# A Helical Minibinder for MG385

The target is MG385, an uncharacterized protein from Mycoplasma genitalium.

Target sequence: MRKQFLIAYRGYSSIAPENTKLAFQAAQVFDFDGIWIDIQLTKDKQIVVTHKENFKVSNKNLNLNQINLVDLKKVNLASEFKLKVTSQQIQTLKEVLTQFIQPFKYLLIHIKDDKENNNSLLEQLNLLCKDFVLAKEKMILLSSNFHIIKLINETFKGFKTGFVIANKKALLVASRDELMRYCRFLVPNESFYHKNCKEIQNLGLPVILWVIKGLLRYQFYENDRFVKFQITAQIY

Starting binder sequence: MSEKNREEKREEIKELVEAIKEQEAKLEKPLDEVLKELARAVNEGGDPIAVFKKVKRIFLGFKPTFDNLLARLEKAQRELA

Structure prediction before any mutation:
């Protein structure tokens, strides 16, 4: 059986708040091969690790692009998590890489599409990666926007990329030849892949599959020679 | 394989799937108890890593039963195909 890599979705997110240090520490304890994290840009151009776009700051609901890092650090990410853990601060990408690039084999970095700030995010990411010798080896840069994938190929020489596919419309944006040229991986969500596996397999790229839920689904994909990575919120 | 044998195999697969679901349900209570410790560890200056290791031990205690059931399920599915 071919080796697959097991990746913790926003960390070990079944038992800790998503995209938090606590979730990443849990993933390390459970011997995950890597983590999937989401990155976005603050108002003051700091790269932060979060999937949330809006935050309650001083009783106002503000978009992330309206919040400076110092104010964002005051928000408790665990406030809505069912286990009532206190204070989990948002982390910068620099903080996450400093703590977690060495212990994990892979870091899957999902670049959230921010139409106004995509170039600025990629510019800041490129500068940050120069400080981490392991970045090219361990990072896989992911986006659901094929234009961002092309920009990564122009600015991040030697980095692996993955094209995130949520539905059939995503497959209409690029030909097979373009996908093979610009992508190392296809990154379909599990439900879409389950229904369309032959079409996706015929594209000829290895698959990063997200998010696998349940032991039986995990076992099912262990036998899929196209699936290189299974993304889960817990071990199976 | 006769149709009688195929129907017996389908019933075996059904029973194995239900057994797997039963083991998943048995895991929930001990995990919930240890996860209450996580909140205390984070909130009161404890050691969340130690709590995560405890969670891992609980899961690993169930793993041999899961592995056995999955191996039997895979075999039954191959024989039906």

The site centres on a largely nonpolar patch of target residues Ile15, Leu22, Gln25, Ala26, Val29 and Phe30. It also takes in the target's Lys82–Ser87 loop, a helix bearing Leu215, Leu216 and Gln219, and the C-terminal Ile235 and Tyr236. The 81-residue binder lays two helices across these surfaces.

All structures and binding effects described here are calculated, and only experiments could confirm them. Each trial mutates the baseline, the best binder so far, and is compared with it.

## The central patch and its borders

Trial 1 combines N43E, F52D and K56Q. On binder helix 1, Asn43 hydrogen-bonds to target Lys84 and Thr86. On helix 2, Phe52 covers most of the central patch, while Lys56 lies against target Val29 and Phe30 and forms a salt bridge with Asp31. The variant is a far poorer predicted binder, and no reliable pose emerges. A carboxylate facing nonpolar side chains is a plausible cause, although this trial cannot separate the three mutations.

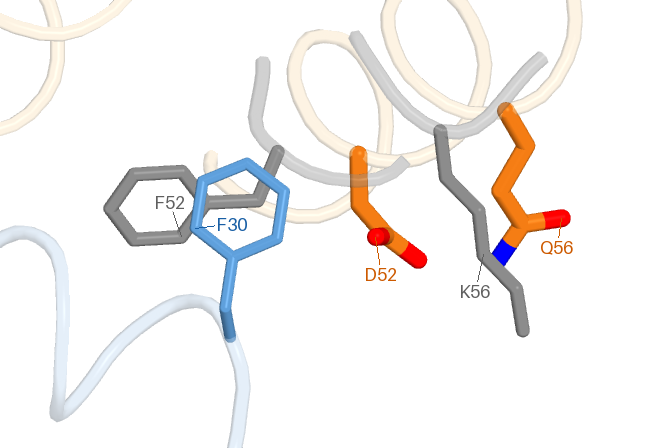
F52D and K56Q near target Phe30, with the old binder overlaid on the new pose; old side chains are gray, new ones orange and target residues blue. Throughout, dashed lines are the polar contacts of just the one model drawn; only those that persist from model to model count as bonds in the text.

Trial 2 pairs K53V with F59V. Binder Lys53 only grazes target Val29, whereas Phe59 rests on target Ile235 and Tyr236. The calculation finds little difference, and the baseline stands. Val53 still skims Val29, and Val59 keeps the contact with Ile235, which suggests that a smaller hydrophobic group can serve at position 59.

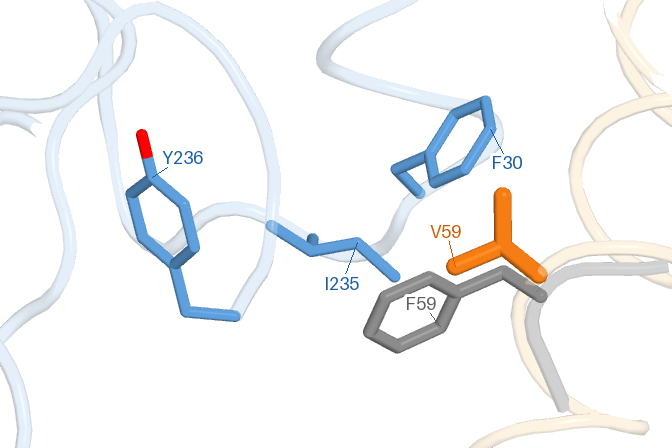
F59V beside target Phe30, Ile235 and Tyr236.

Trial 3 introduces N43Q and K63L. Binder Asn43 is hydrogen-bonded to the target's Lys82–Ser87 loop, while Lys63 has no consistent partner. The pair is strongly disfavored by the calculation, which cannot place the binder with confidence. The contacts do not explain so large a loss, and neither mutation can be blamed alone.

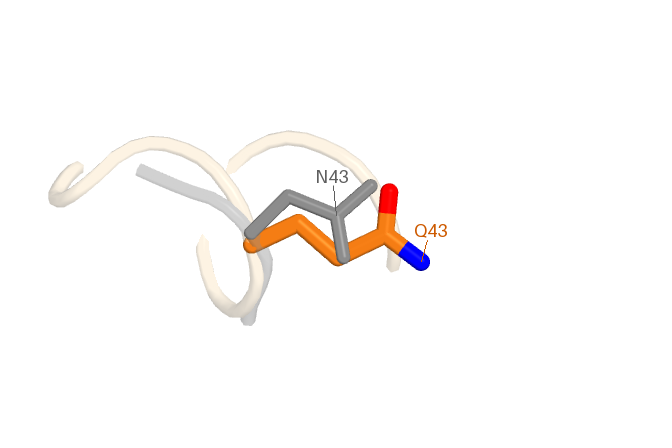
N43Q, with the old binder overlaid on the new pose and no target residue near enough to draw.

Trial 4 places charges along helix 1 with L35K, A39E and N43E. Binder Leu35 touches target Ile15 and Leu83, Ala39 brushes target Lys84 and Val85, and Asn43 bonds to the same loop. Predicted binding is about level, so the mutations are set aside. Lys35 keeps only Leu83 and Glu43 disengages, but Glu39 hydrogen-bonds to the Lys84 backbone. Other nonpolar contacts shift too, so gains may offset losses.

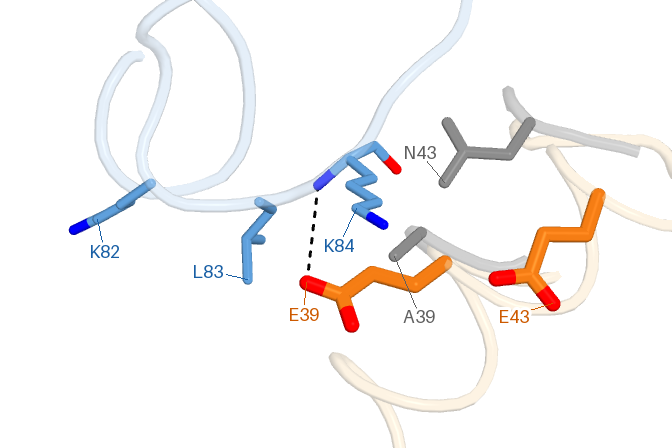
N43E and A39E near target Lys82, Leu83 and Lys84, with the old binder overlaid on the new pose.

Trial 5 makes P48T and G-substituted V55G on helix 2, where binder Pro48 meets target Leu22 and binder Val55 meets target Phe30. The result is a slightly better predicted binder and becomes the baseline. Thr48 retains Leu22, Gly55 scarcely reaches Phe30, and binder Phe52 now touches that ring. The helix may settle a little differently on the patch, through either mutation or both.

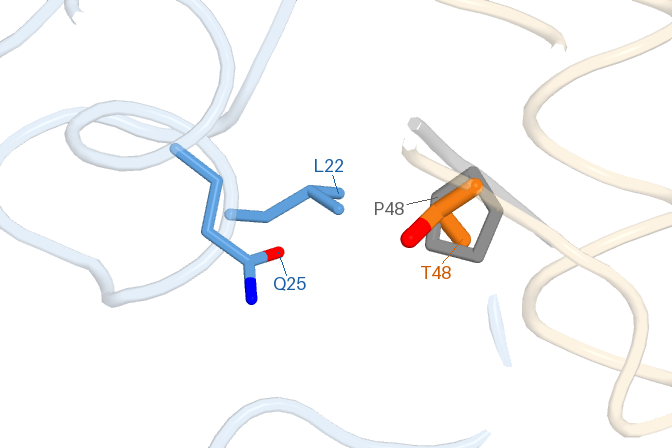
P48T beside target Leu22 and Gln25.

## The C-terminus, the loops and the Leu215 helix

In trial 6, F59G removes the binder ring that lies against target Ile235 and Tyr236. The calculation disfavors it heavily and yields no dependable pose. Since valine is tolerated in trial 2, the position probably needs some nonpolar bulk. A glycine one turn from binder Gly55 may also destabilize the helix.

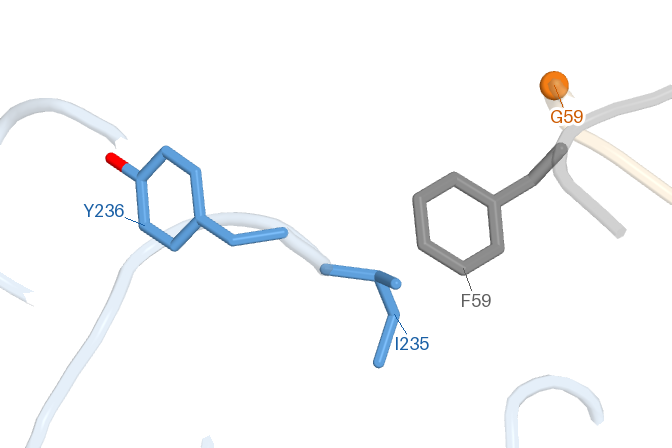
F59G beside target Ile235 and Tyr236.

Trial 7 brings together V17Q, K21L and L35R. In the baseline, binder Val17 just reaches target Leu216, binder Lys21 makes no lasting contact, and binder Leu35 touches target Ile15 and Leu83. This is a far better predicted binder, and all three mutations are carried forward.

Gln17 and Leu21 both lie against Leu216, and binder Glu24 gains contact with target Gly214 and Leu215. Arg35 keeps Ile15 and hydrogen-bonds to the backbone of target Ser14, despite the nearby positive charge of target Lys82. Fuller engagement along helix 1 likely underlies the gain, which belongs to the set as a whole.

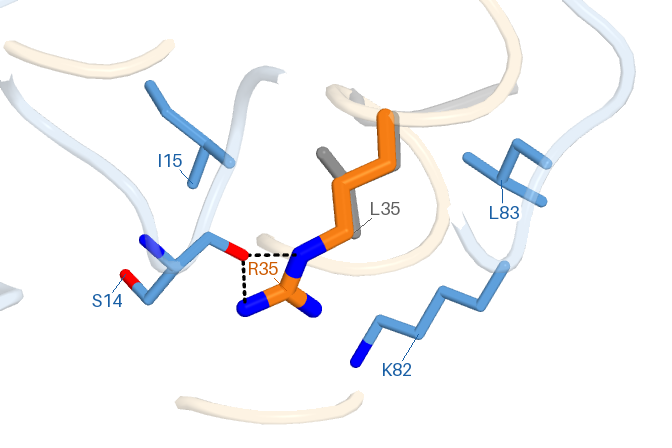
L35R among target Ser14, Ile15, Lys82 and Leu83.

Trial 8 applies R35S and N43Q to binder side chains that hydrogen-bond to target Ser14 and Thr86, respectively. It is neither favored nor disfavored by the calculation, and the baseline stays. Ser35 bonds to the backbone of target Ile15. Gln43 loses touch with the target, while binder Ala39 and Val42 pick up target Val85 and Thr86, perhaps in compensation. N43Q is thus tolerable in at least this setting.

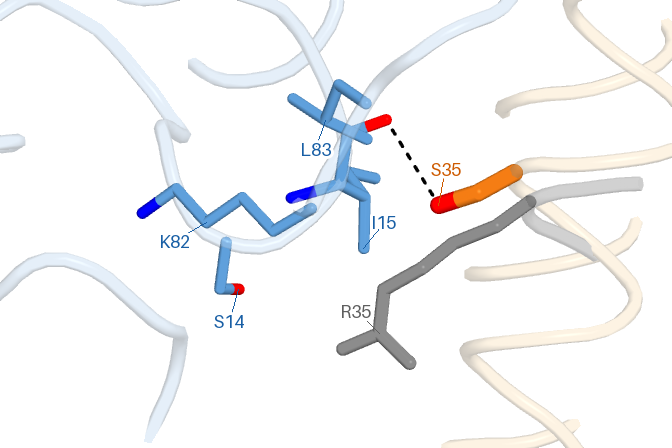
R35S among target Ser14, Ile15, Lys82 and Leu83.

Trial 9 is the single mutation L70V, where the binder's leucine meets target Leu215 and Gln219. The calculation slightly favors valine, which joins the baseline. The shorter side chain touches the same residues, so the contacts offer no clear reason for the gain.

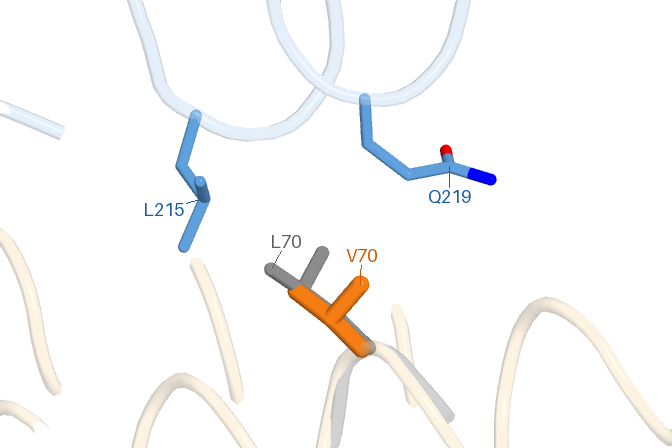
L70V beside target Leu215 and Gln219.

## Around Leu83, Val29 and Leu216

Trial 10 combines K36T, A39V and I49Q. Binder Lys36 has no regular partner, Ala39 touches target Leu83, and Ile49 lies on target Gln25 and Val29. Predicted binding hardly moves, and nothing is retained. Thr36 grazes Leu83, Val39 spans target Leu83 and Val85, and Gln49 only brushes Val29. Added packing on the loop may balance what is lost on the patch.

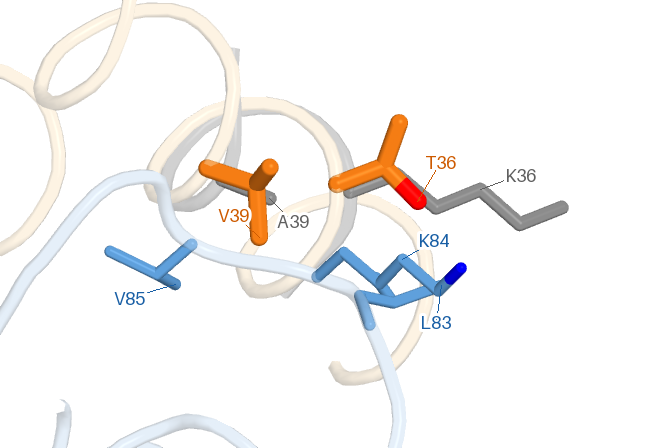
A39V and K36T beside target Leu83, Lys84 and Val85.

Trial 11 makes N43K, F52L and F66L. Binder Asn43 bonds to the backbone of target Lys84, Phe52 spans the central patch, and Phe66 touches target Leu215. The variant is a comparable predicted binder and does not replace the baseline. Lys43 makes only glancing contact, and Leu66 keeps Leu215. Leu52 gives up target Ile15 and Leu22 but holds Gln25, Ala26 and Val29, which appears to be enough coverage.

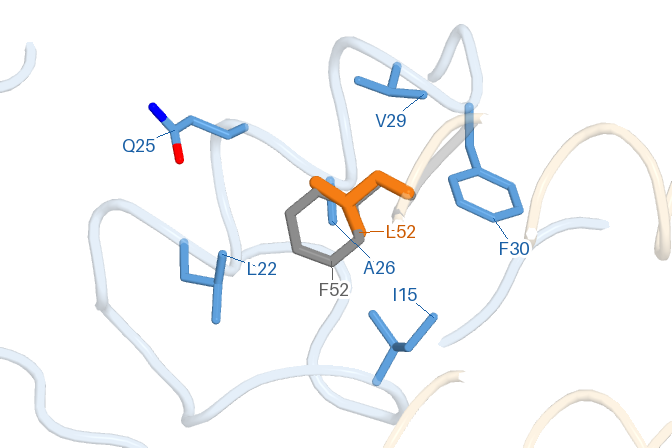
F52L against target Ile15, Leu22, Gln25, Ala26, Val29 and Phe30.

Trial 12 tests L21E, at a binder leucine that rests on target Leu216. The calculation shows no clear preference, so leucine stays. Glu21 still touches Leu216, probably through its methylene groups while the charge remains solvated. Leucine itself therefore seems unnecessary for keeping the gain of trial 7.

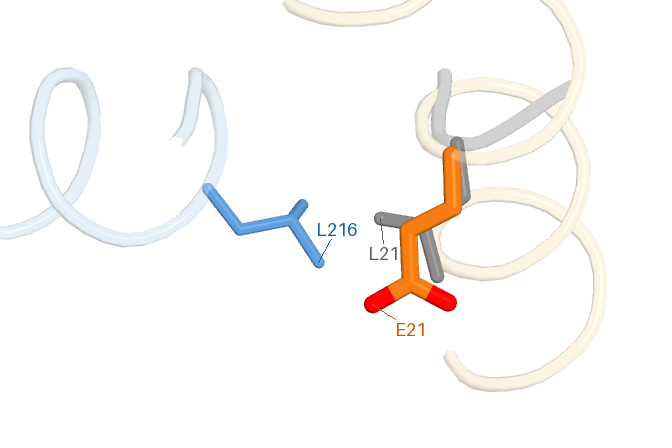
L21E beside target Leu216.

Trial 13 joins N43K and F52L with Q77L. Binder Asn43 and Phe52 engage the loop and patch as before, and Gln77 hydrogen-bonds to target Gln219. Computed binding is much the same, leaving the baseline in place. Lys43 skims target Thr86, Leu52 covers its smaller area, and Leu77 has no stable contact. Binder Glu74 now bonds to Gln219, possibly standing in for Gln77.

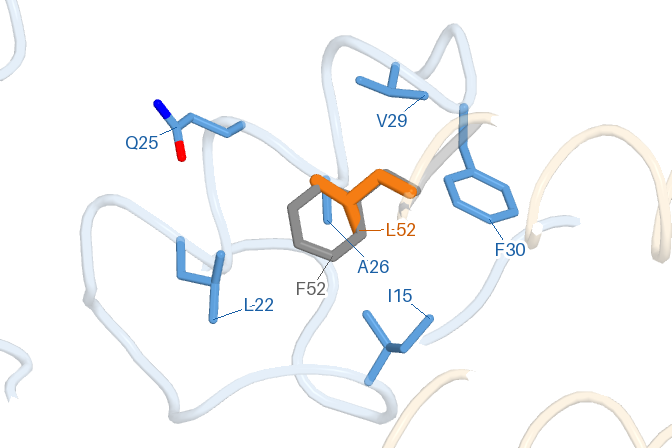
F52L facing target Ile15, Leu22, Gln25, Ala26, Val29 and Phe30.

## The surface from Leu22 to Ile235

Trial 14 introduces K36Y, L38S and I49S. Binder Lys36 is largely free of the target, Leu38 touches target Leu22, and Ile49 touches target Gln25 and Val29. The predicted effect is negligible, and the set is not kept. Both serines make only faint contact, while Tyr36 settles against target Leu83. Either the tyrosine compensates or these rim contacts contribute little.

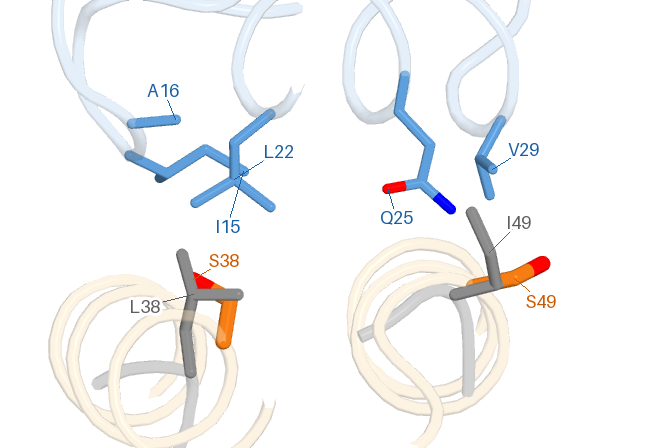
L38S and I49S near target Ile15, Ala16, Leu22, Gln25 and Val29.

Trial 15 combines L21E, E24A and F52D. Binder Leu21 touches target Leu216, Glu24 hydrogen-bonds to the backbone of target Leu215, and Phe52 occupies the central patch. A far poorer predicted binder results, with no trustworthy pose. Because L21E alone changes little, suspicion falls on the other two mutations, which this trial cannot tell apart.

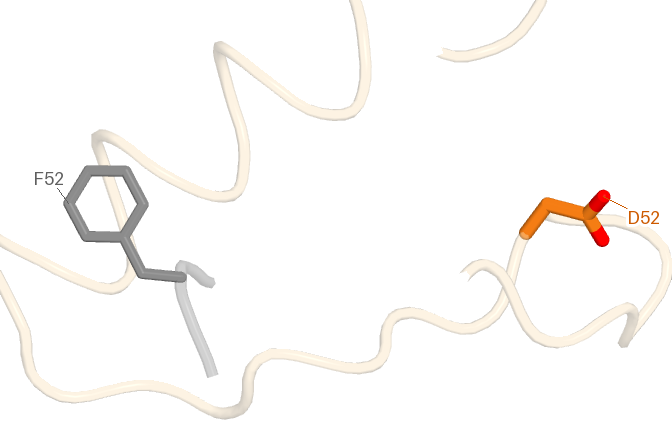
F52D, with the old binder overlaid on the new pose and no target residue within drawing range.

In trial 16, G55W puts the largest side chain where the binder's glycine hardly reaches target Phe30. The calculation rates the two about equally, and glycine remains. Trp55 lies against target Ile15 and Phe30 and hydrogen-bonds to target Tyr12, while binder Arg35 loses its packing on Ile15. The rearrangement may cost as much as the new contacts provide.

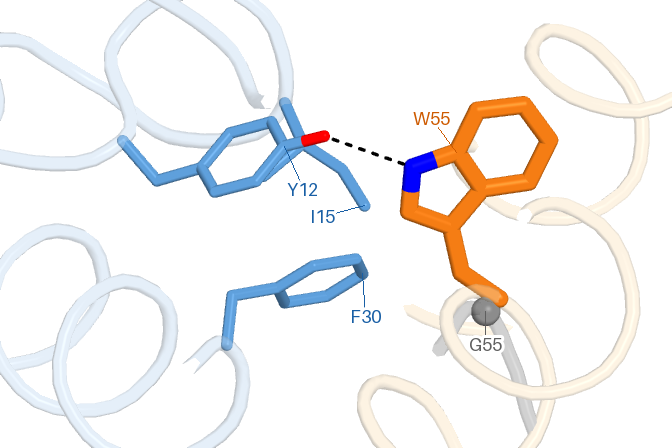
G55W beside target Tyr12, Ile15 and Phe30.

Trial 17 makes F52D alone, replacing the binder ring that touches target Ile15, Leu22, Gln25, Ala26 and Val29. It is sharply disfavored by the calculation, and the binder's placement becomes uncertain. Aspartate probably both forfeits nonpolar packing and resists shedding its water. This mutation could by itself account for the losses in trials 1 and 15.

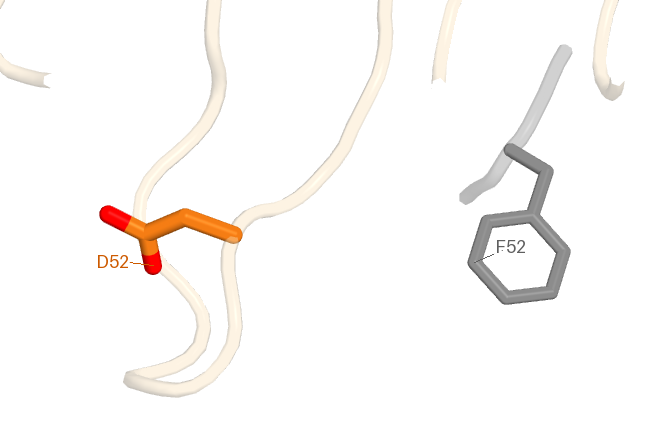
F52D, with the old binder overlaid on the new pose and no target residue close enough to show.

Trial 18 exchanges the same ring on the central patch for leucine, with F52L alone. Predicted binding is essentially unchanged, and phenylalanine stays. Binder Leu52 holds target Gln25, Ala26 and Val29. Set beside aspartate, this suggests that hydrophobic character matters here more than aromaticity.

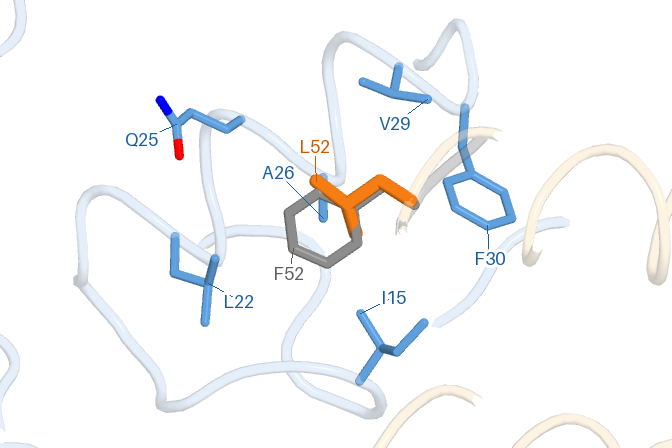
F52L among target Ile15, Leu22, Gln25, Ala26, Val29 and Phe30.

Trial 19 pairs T48V with F59M. Binder Thr48 touches target Leu22, and binder Phe59 touches target Ile235 and Tyr236. The variant is an equivalent predicted binder and is not adopted. Val48 keeps Leu22, while Met59 reaches target Phe30 and Ile235, consistent with a position that accepts varied nonpolar shapes.

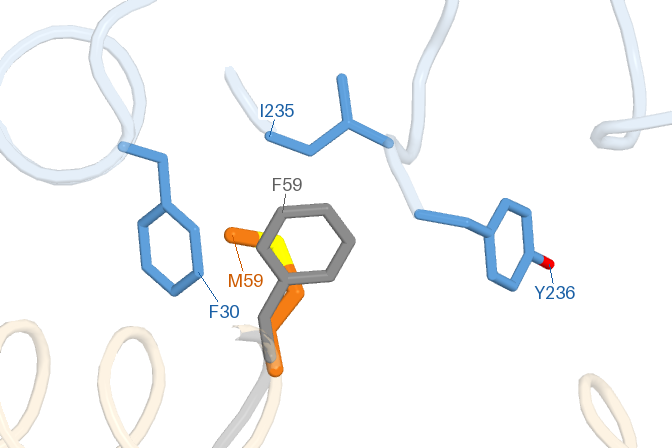
F59M beside target Phe30, Ile235 and Tyr236.

## The whole interface

The best design is the baseline from trial 9, carrying V17Q, K21L, L35R, P48T, V55G and L70V. It is a far better predicted binder than the start, with a confidently modelled interface.

Final binder sequence: MSEKNREEKREEIKELQEAILEQEAKLEKPLDEVRKELARAVNEGGDTIAVFKKGKRIFLGFKPTFDNLVARLEKAQRELA

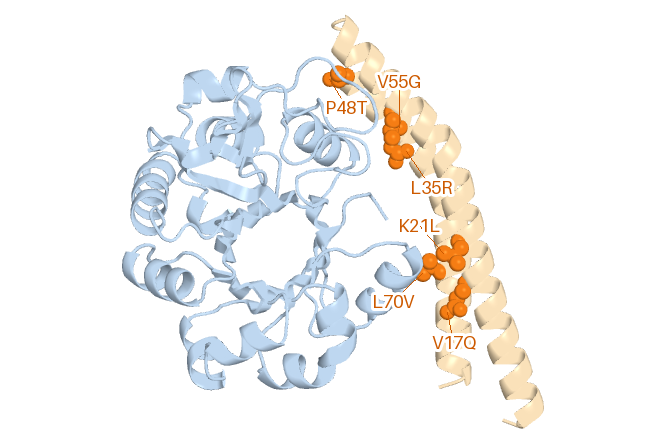
The final complex, with the target pale blue, the binder pale orange and side chains that differ from the start as orange spheres.

The predictions favor hydrophobic side chains at two binder positions on helix 2: phenylalanine or leucine at 52, over the central patch, and phenylalanine, valine or methionine at 59, against target Ile235. They slightly prefer valine to leucine at 70, and Thr48 with Gly55 to the starting pair.

On helix 1, they favor Gln17, Leu21 and Arg35 as a group, engaging target Leu216 and the backbone near Ser14. Glutamate at 21 and serine at 35 make similar contacts in variants of comparable predicted strength. Binder positions 36, 38, 39, 43 and 49 accept varied chemistry in the combinations that leave the prediction unchanged, and extra contacts alone need not help.

By these calculations, a design should avoid aspartate at 52 and glycine at 59, and treat the pairing of N43Q with K63L with caution.